# Reading an interface one swap at a time: a minibinder for a bacterial multidrug transporter

The target is a bacterial multidrug transporter, or possibly one domain of it. The binder is a helical minibinder of 83 residues.

Target sequence: MDISKKDWKLFRERLSGWQENYMEGLVKEYANFLNDDKKPASEKFWELEKRIKEDKRHPGVVMELKKSEVIWDIVRLIRLKVTTYDDLSDFSDELQNEVKRILEMSR

Starting binder: SSEEADAEQVEKLRENLAEAKKAIEEGASEKKRENAMADLKTMFYLILRRRGDQDGLRALLAAVKAEDDDRVIRLVEEFLAAQ

Predicted starting complex, target first:
Amino acid sequence: MDISKKDWKLFRERLSGWQENYMEGLVKEYANFLNDDKKPASEKFWELEKRIKEDKRHPGVVMELKKSEVIWDIVRLIRLKVTTYDDLSDFSDELQNEVKRILEMSR
Amino acid sequence: SSEEADAEQVEKLRENLAEAKKAIEEGASEKKRENAMADLKTMFYLILRRRGDQDGLRALLAAVKAEDDDRVIRLVEEFLAAQ
């Protein structure tokens, strides 16, 4: 099912804010990790590199935008805690219902 | 186009299947396995919904309700083999 032009525009408008909020959390976690004075600097450096490498695969950090994949993308963003179902309140009822059905089915 | 979206989803389904099987075979963490299976279920659902495949949807939903991940994998394998 193709989403409406309105939902597609709204998704593009909202995604950057959802990702910014997610990355703000990541940066705070990195800062806390780096401030641990009990660990050698070299261990923190290589652990940070490892964490960033892994986090770059996360949809809360990077996402390719395709209109045909928006439902898939939203479901993943919610499942991975980047956004919530309640944040979809301004989207169409059709989109909200489809996302809800998938979340219930896929857990 | 609808045909392009379907082909892209089938390709993604193959990738999701490979990741789910890899996670199971490697003994990945429960969280990693659960995420891979959730991705697999989601993509398969979207494909079946797009095609109007009611028999496929019924089979998928039954396997999901039964919490039978092996059956989900077999359903996807059979679907892909028919492509």
């Amino acid at each position: 099912m193709d989403i409406s032009k309105k939902d597609w525009k709204l998704f593009r408008e909202r995604l950057s804010g959802w990702q910014e909020n997610y990355m703000e959390g990541l940066v705070k976690e990195y800062a806390n990790f780096l401030n641990d004075d009990k660990k050698p600097a070299s261990e923190k450096f290589w652990e940070l590199e490892k964490r960033i490498k892994e986090d770059k695969r996360h949809p809360g950090v990077v996402m390719e935008l395709k209109k045909s994949e928006v439902i898939w993308d939203i479901v993943r963003l919610i499942r991975l805690k980047v956004t919530t179902y309640d944040d979809l309140s301004d989207f169409s009822d059709e989109l909200q219902n489809e996302v809800k059905r998938i979340l219930e089915m896929s857990r | 186009s609808s045909e392009e979206a379907d082909a892209e989803q089938v390709e993604k389904l193959r990738e999701n299947l490979a990741e789910a099987k890899k996670a199971i075979e490697e003994g990945a963490s429960e969280k990693k396995r659960e995420n891979a299976m959730a991705d697999l279920k989601t993509m398969f659902y979207l494909i079946l919904r797009r095609r109007g495949d009611q028999d496929g949807l019924r089979a998928l939903l039954a396997a999901v309700k039964a919490e039978d991940d092996d059956r989900v994998i077999r359903l996807v394998e059979e679907f892909l083999a028919a492509q």

The site is mostly helical. The target's Trp72, Val75, Ile102 and Met105 offer a nonpolar surface, accompanied by charged residues including Arg76, Arg79, Glu98 and Arg101. The binder lays helix 2 against this surface, while helix 1 reaches the target's Lys66, Glu69 and Trp72, and helix 3 meets Met105.

All structures and outcomes here are computed rather than measured, so real binding may differ. Each variant is compared with the template, meaning the best design so far.

## 1. Ala38 to Asp

Ala38 to Asp is predicted to be neutral for binding. In helix 2, alanine rests against the target's Arg79. Aspartate keeps that contact, adds a backbone hydrogen bond to Arg79 and reaches Ser106. Elsewhere, the binder's Tyr45 gains contact with target Glu98, but its Asp39 loses a salt bridge to Arg79 and its Lys41 leaves Ser106. Gains and losses may cancel, and the template stays.

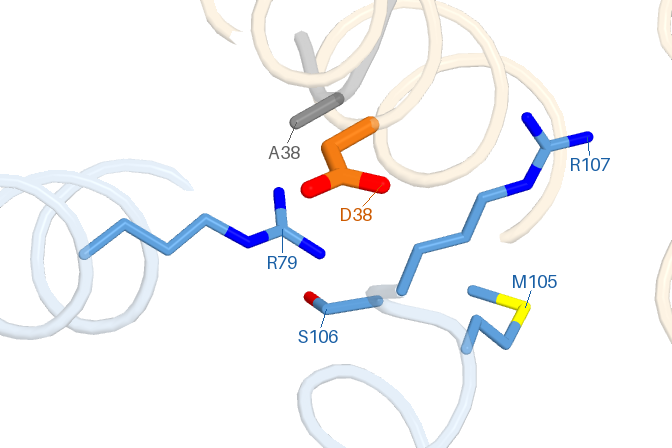
Ala38 to Asp, with the old side chain gray, the new one orange, and target residues Arg79, Met105, Ser106 and Arg107 blue. Dashes in these pictures mark polar contacts in a single prediction; the text follows the consensus of the predictions, so the two can differ.

## 2. Thr42 to Phe

Judged against the template, the Thr42 to Phe variant's predicted hold on the target is far looser. Threonine, in helix 2, nestles among the target's Trp72, Val75 and Ile102 and hydrogen bonds to Arg79. With phenylalanine, the binder cannot be placed reliably. A likely reason is that the ring offers Arg79 no comparable polar partner.

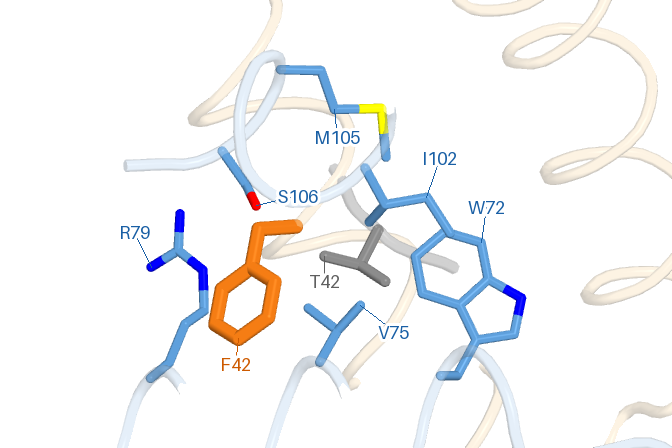
Thr42 to Phe among target residues including Trp72, Val75, Arg79 and Ile102.

## 3. Arg49 to Leu

Arg49 to Leu is expected to leave the binder less able to bind the target. This helix 2 arginine forms a salt bridge with the target's Glu98, though it also lies near the positive Arg101. Leucine only grazes Glu98. The salt bridge seems to be worth more than any relief from repulsion.

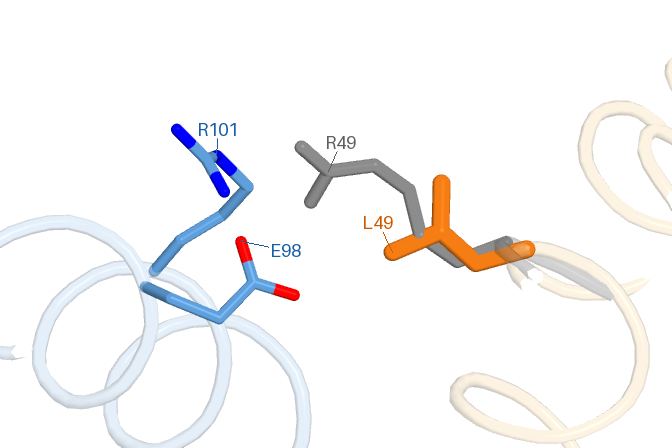
Arg49 to Leu beside the target's Glu98 and Arg101.

## 4. Thr42 to Ile

Compared with the template, Thr42 to Ile produces much looser predicted binding. Isoleucine is branched like threonine and might seem suited to the target's Val75 and Ile102, yet no dependable complex emerges. Like phenylalanine, it lacks the hydroxyl that bonds to target Arg79, which suggests that polarity matters here.

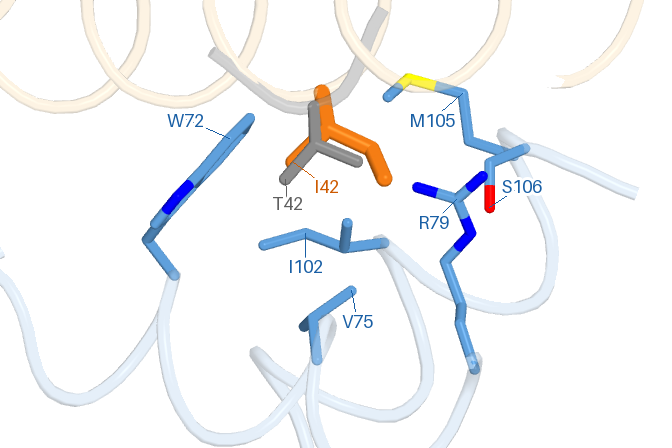
Thr42 to Ile with target residues including Val75, Arg79, Ile102 and Ser106.

## 5. Ala38 to Leu

Ala38 to Leu: a far worse binder in the prediction. Alanine sits against the target's Arg79, whereas leucine leaves the binder's position uncertain. Since aspartate is tolerated, the trouble may be a bulky, greasy group in polar surroundings.

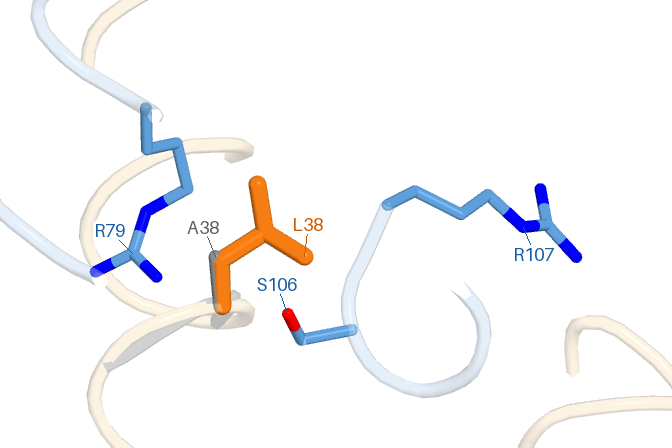
Ala38 to Leu, laid onto the template's pose, near the target's Arg79, Ser106 and Arg107.

## 6. Tyr45 to Val

The binder carrying Tyr45 to Val falls far short of the template in modelled binding. From helix 2, tyrosine lies against the target's Ile102 and Met105. The valine variant finds no convincing fit, presumably because it cannot supply what the full tyrosine side chain does.

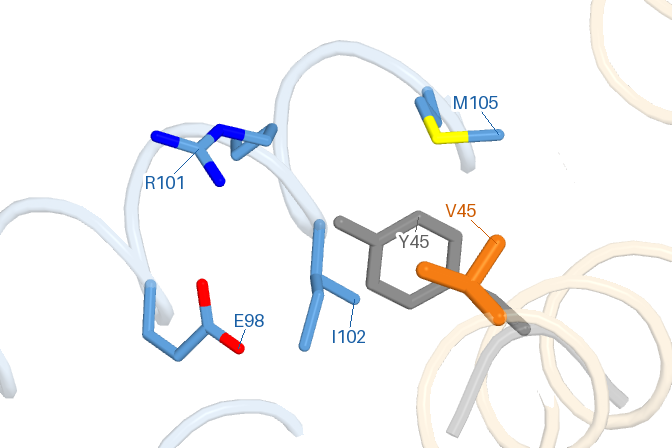
Tyr45 to Val facing the target's Glu98, Arg101, Ile102 and Met105.

## 7. Ala5 to Glu

Ala5 to Glu is computed to be neutral for binding. Alanine and glutamate alike only brush the target's Ser68 from helix 1, so the added charge finds no evident partner in this template. The swap is not kept.

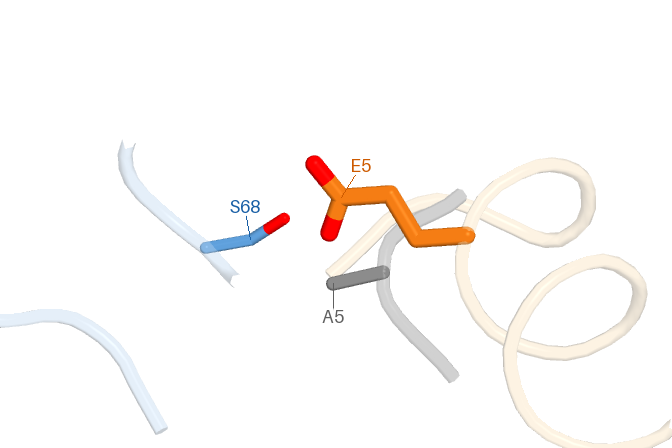
Ala5 to Glu near the target's Ser68.

## 8. Tyr45 to Phe

With Tyr45 to Phe, the predicted grip on the target is much looser than the template's. Phenylalanine retains a ring that could cover the target's Ile102 and Met105, yet the binder has no trustworthy placement. The missing hydroxyl appears important, although tyrosine's contacts do not reveal why.

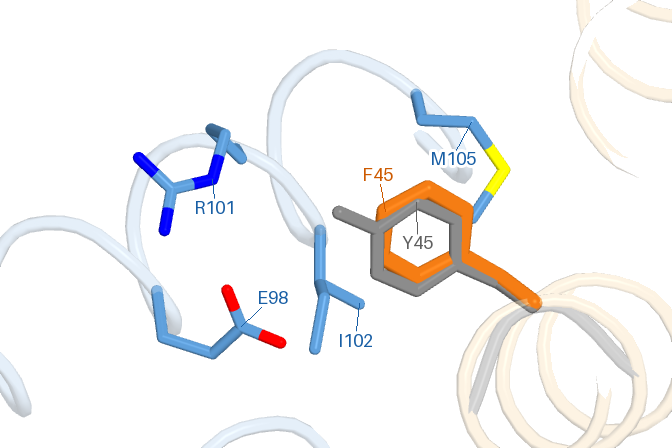
Tyr45 to Phe, laid onto the template's pose, with the target's Glu98, Arg101, Ile102 and Met105.

## 9. Leu61 to Val

Leu61 to Val is expected to make the design less able to bind. Leucine reaches from helix 3 to press on the target's Met105, which valine hardly meets. The shorter side chain probably gives up useful nonpolar contact.

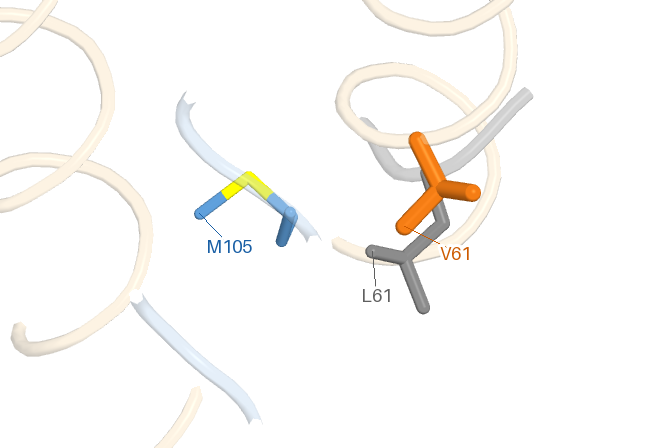
Leu61 to Val next to the target's Met105.

## 10. Thr42 to Glu

Compared with the template, Thr42 to Glu produces far tighter predicted binding. Glutamate gives up threonine's contact with the target's Trp72 but stays against Val75 and Ile102. It forms a salt bridge with Arg79 where threonine makes a hydrogen bond, and it also hydrogen bonds to Ser106. Its carbon stem plausibly suits the nonpolar surface while its charged tip satisfies Arg79, a combination that phenylalanine and isoleucine lack.

Elsewhere, new hydrogen bonds join binder Gln9 to the backbone of target Ser68 and binder Asn35 to Arg79, and binder Asp39 gains a backbone hydrogen bond to Trp72. The binder's Glu8 is no longer near the like-charged target Glu69, while its Lys12 loses a salt bridge to that residue and its Lys41 leaves Ser106. This variant becomes the template.

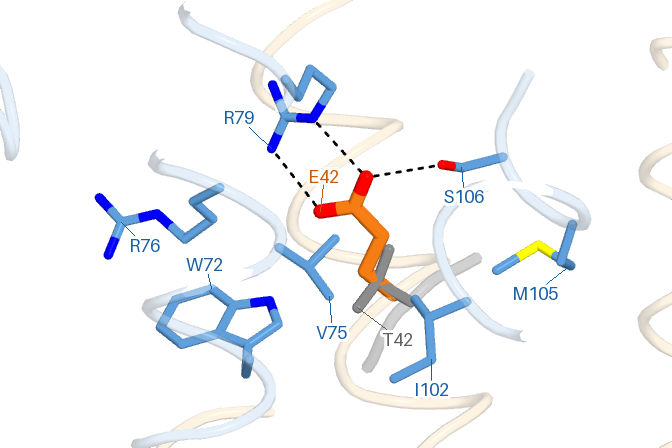
Thr42 to Glu among target residues including Trp72, Val75, Arg79, Ile102 and Ser106.

## 11. Met43 to Leu

Met43 to Leu: a much worse predicted binder than the new template. Methionine, in helix 2, leans on the target's Trp72. Leucine makes no lasting target contact, and the binder docks differently. A flexible, unbranched chain may fit against the tryptophan in a way that a branched one cannot.

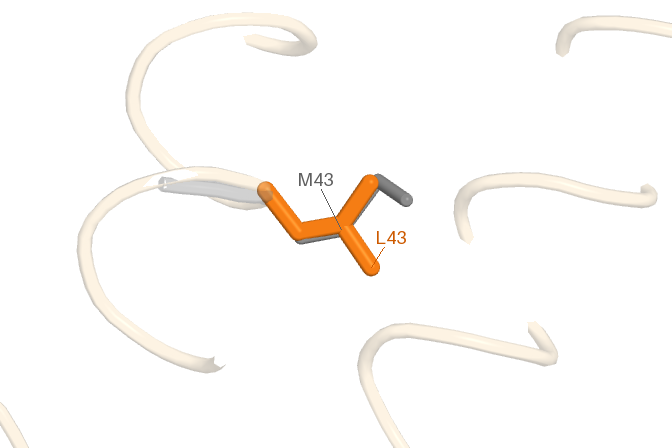
Met43 to Leu, with the template binder laid onto the new pose and no target residue close enough to draw.

## 12. Glu3 to Asp

The binder carrying Glu3 to Asp greatly underperforms the template in computed binding. Glu3, early in helix 1, has no steady partner on the target, yet with aspartate the predicted complex becomes unreliable. The contacts do not explain this result.

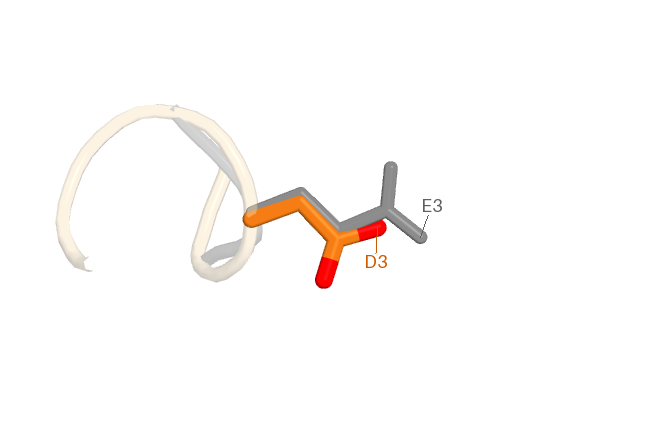
Glu3 to Asp, laid onto the template's pose, with no target residue close enough to draw.

## 13. Ala5 to Glu

Ala5 to Glu, now alongside Glu42, is predicted to be strongly unfavorable for binding. Alanine only skims the target's Asp2 and Ser68, and with glutamate no clear docking emerges. Repulsion from Asp2 in this template is conceivable, but such faint contacts settle little. The same swap is neutral in variant 7, so an outcome need not transfer between templates.

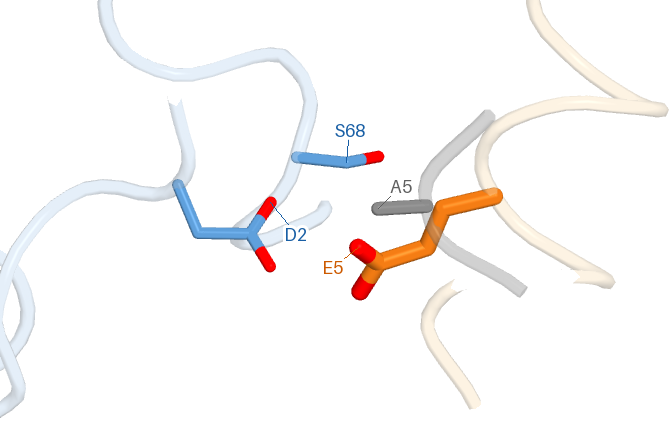
Ala5 to Glu near the target's Asp2 and Ser68.

## 14. Leu46 to Tyr

Judged against the template, the Leu46 to Tyr variant's modelled hold is far looser. Leucine, in helix 2, fits against the target's Ile71 and Ile102, while tyrosine leaves the binding arrangement in doubt. Its larger, polar-tipped ring may be a poor match for this nonpolar patch.

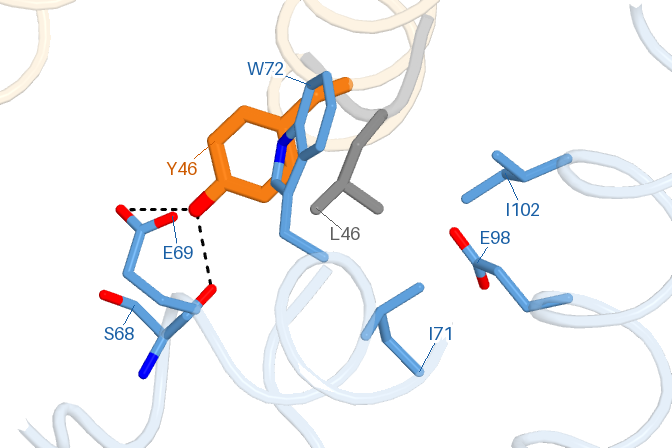
Leu46 to Tyr with target residues including Ile71, Trp72, Glu98 and Ile102.

## 15. Asn16 to Leu

Asn16 to Leu is expected to leave the binder far better able to bind the target. Both side chains reach from helix 1 to the target's Trp72, but leucine's hydrocarbon probably suits the aromatic ring better than a polar amide does. The binder's Arg50 also gains a hydrogen bond to the backbone of target Met1. Leu16 joins Glu42 in the template.

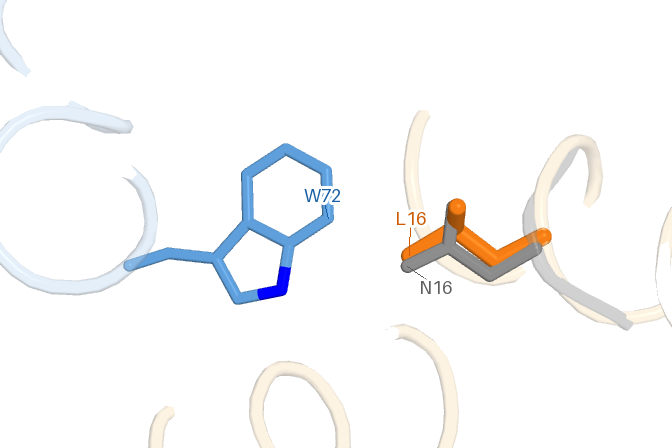
Asn16 to Leu beside the target's Trp72.

## 16. Leu46 to Gln

Compared with the template, Leu46 to Gln produces much looser predicted binding. Leucine now touches the target's Ile71, Trp72, Glu98 and Ile102, and the glutamine variant cannot be positioned with any certainty. Together with the tyrosine result, this suggests a need for a nonpolar side chain of about leucine's size.

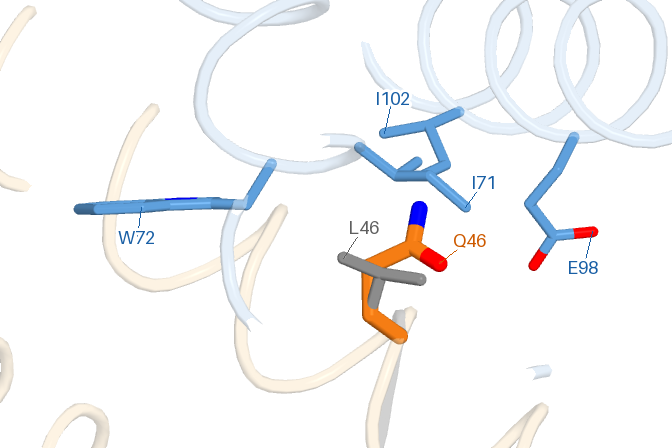
Leu46 to Gln, laid onto the template's pose, with the target's Ile71, Trp72, Glu98 and Ile102.

## The resulting design

The best design is variant 15, which carries Thr42 to Glu and Asn16 to Leu. It is predicted to bind far better than the starting binder, through a well-defined modelled interface.

Final binder: SSEEADAEQVEKLRELLAEAKKAIEEGASEKKRENAMADLKEMFYLILRRRGDQDGLRALLAAVKAEDDDRVIRLVEEFLAAQ

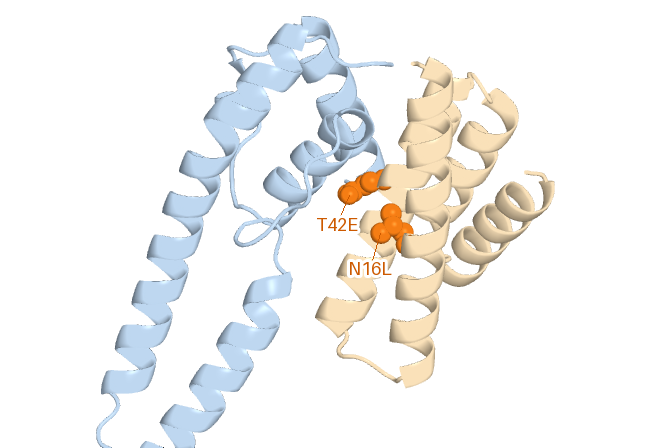
The whole final complex, with the target pale blue, the binder pale orange, and the swapped side chains Leu16 and Glu42 as orange spheres.

## What this target wants from a binder

The predictions favor an interface carried by helix 2, with polar partners for the target's Arg79. Glutamate is the best residue tried at binder position 42, and it shares that arginine with Asn35 and Asp39, the latter also pairing with target Arg76. Nearby, binder position 38 accepts alanine or, in the starting design, aspartate. Farther along the helix, Arg49 supplies a positive charge for target Glu98, and the untested Arg50 pairs with target Asp2.

On the nonpolar surface, the predictions favor closely matched shapes. The binder's Leu16 and Met43 meet the target's Trp72, its Leu46 meets Ile71 and Ile102, and its Tyr45 and Leu61 cover Met105.

They disfavor nonpolar replacements at binder position 42, leucine at 38, 43 or 49, larger or polar residues at 46, and trimming Tyr45 or Leu61. The start of helix 1 also calls for care: with Glu42 present, the swaps at positions 3 and 5 sharply weaken predicted binding despite little or no contact with the target.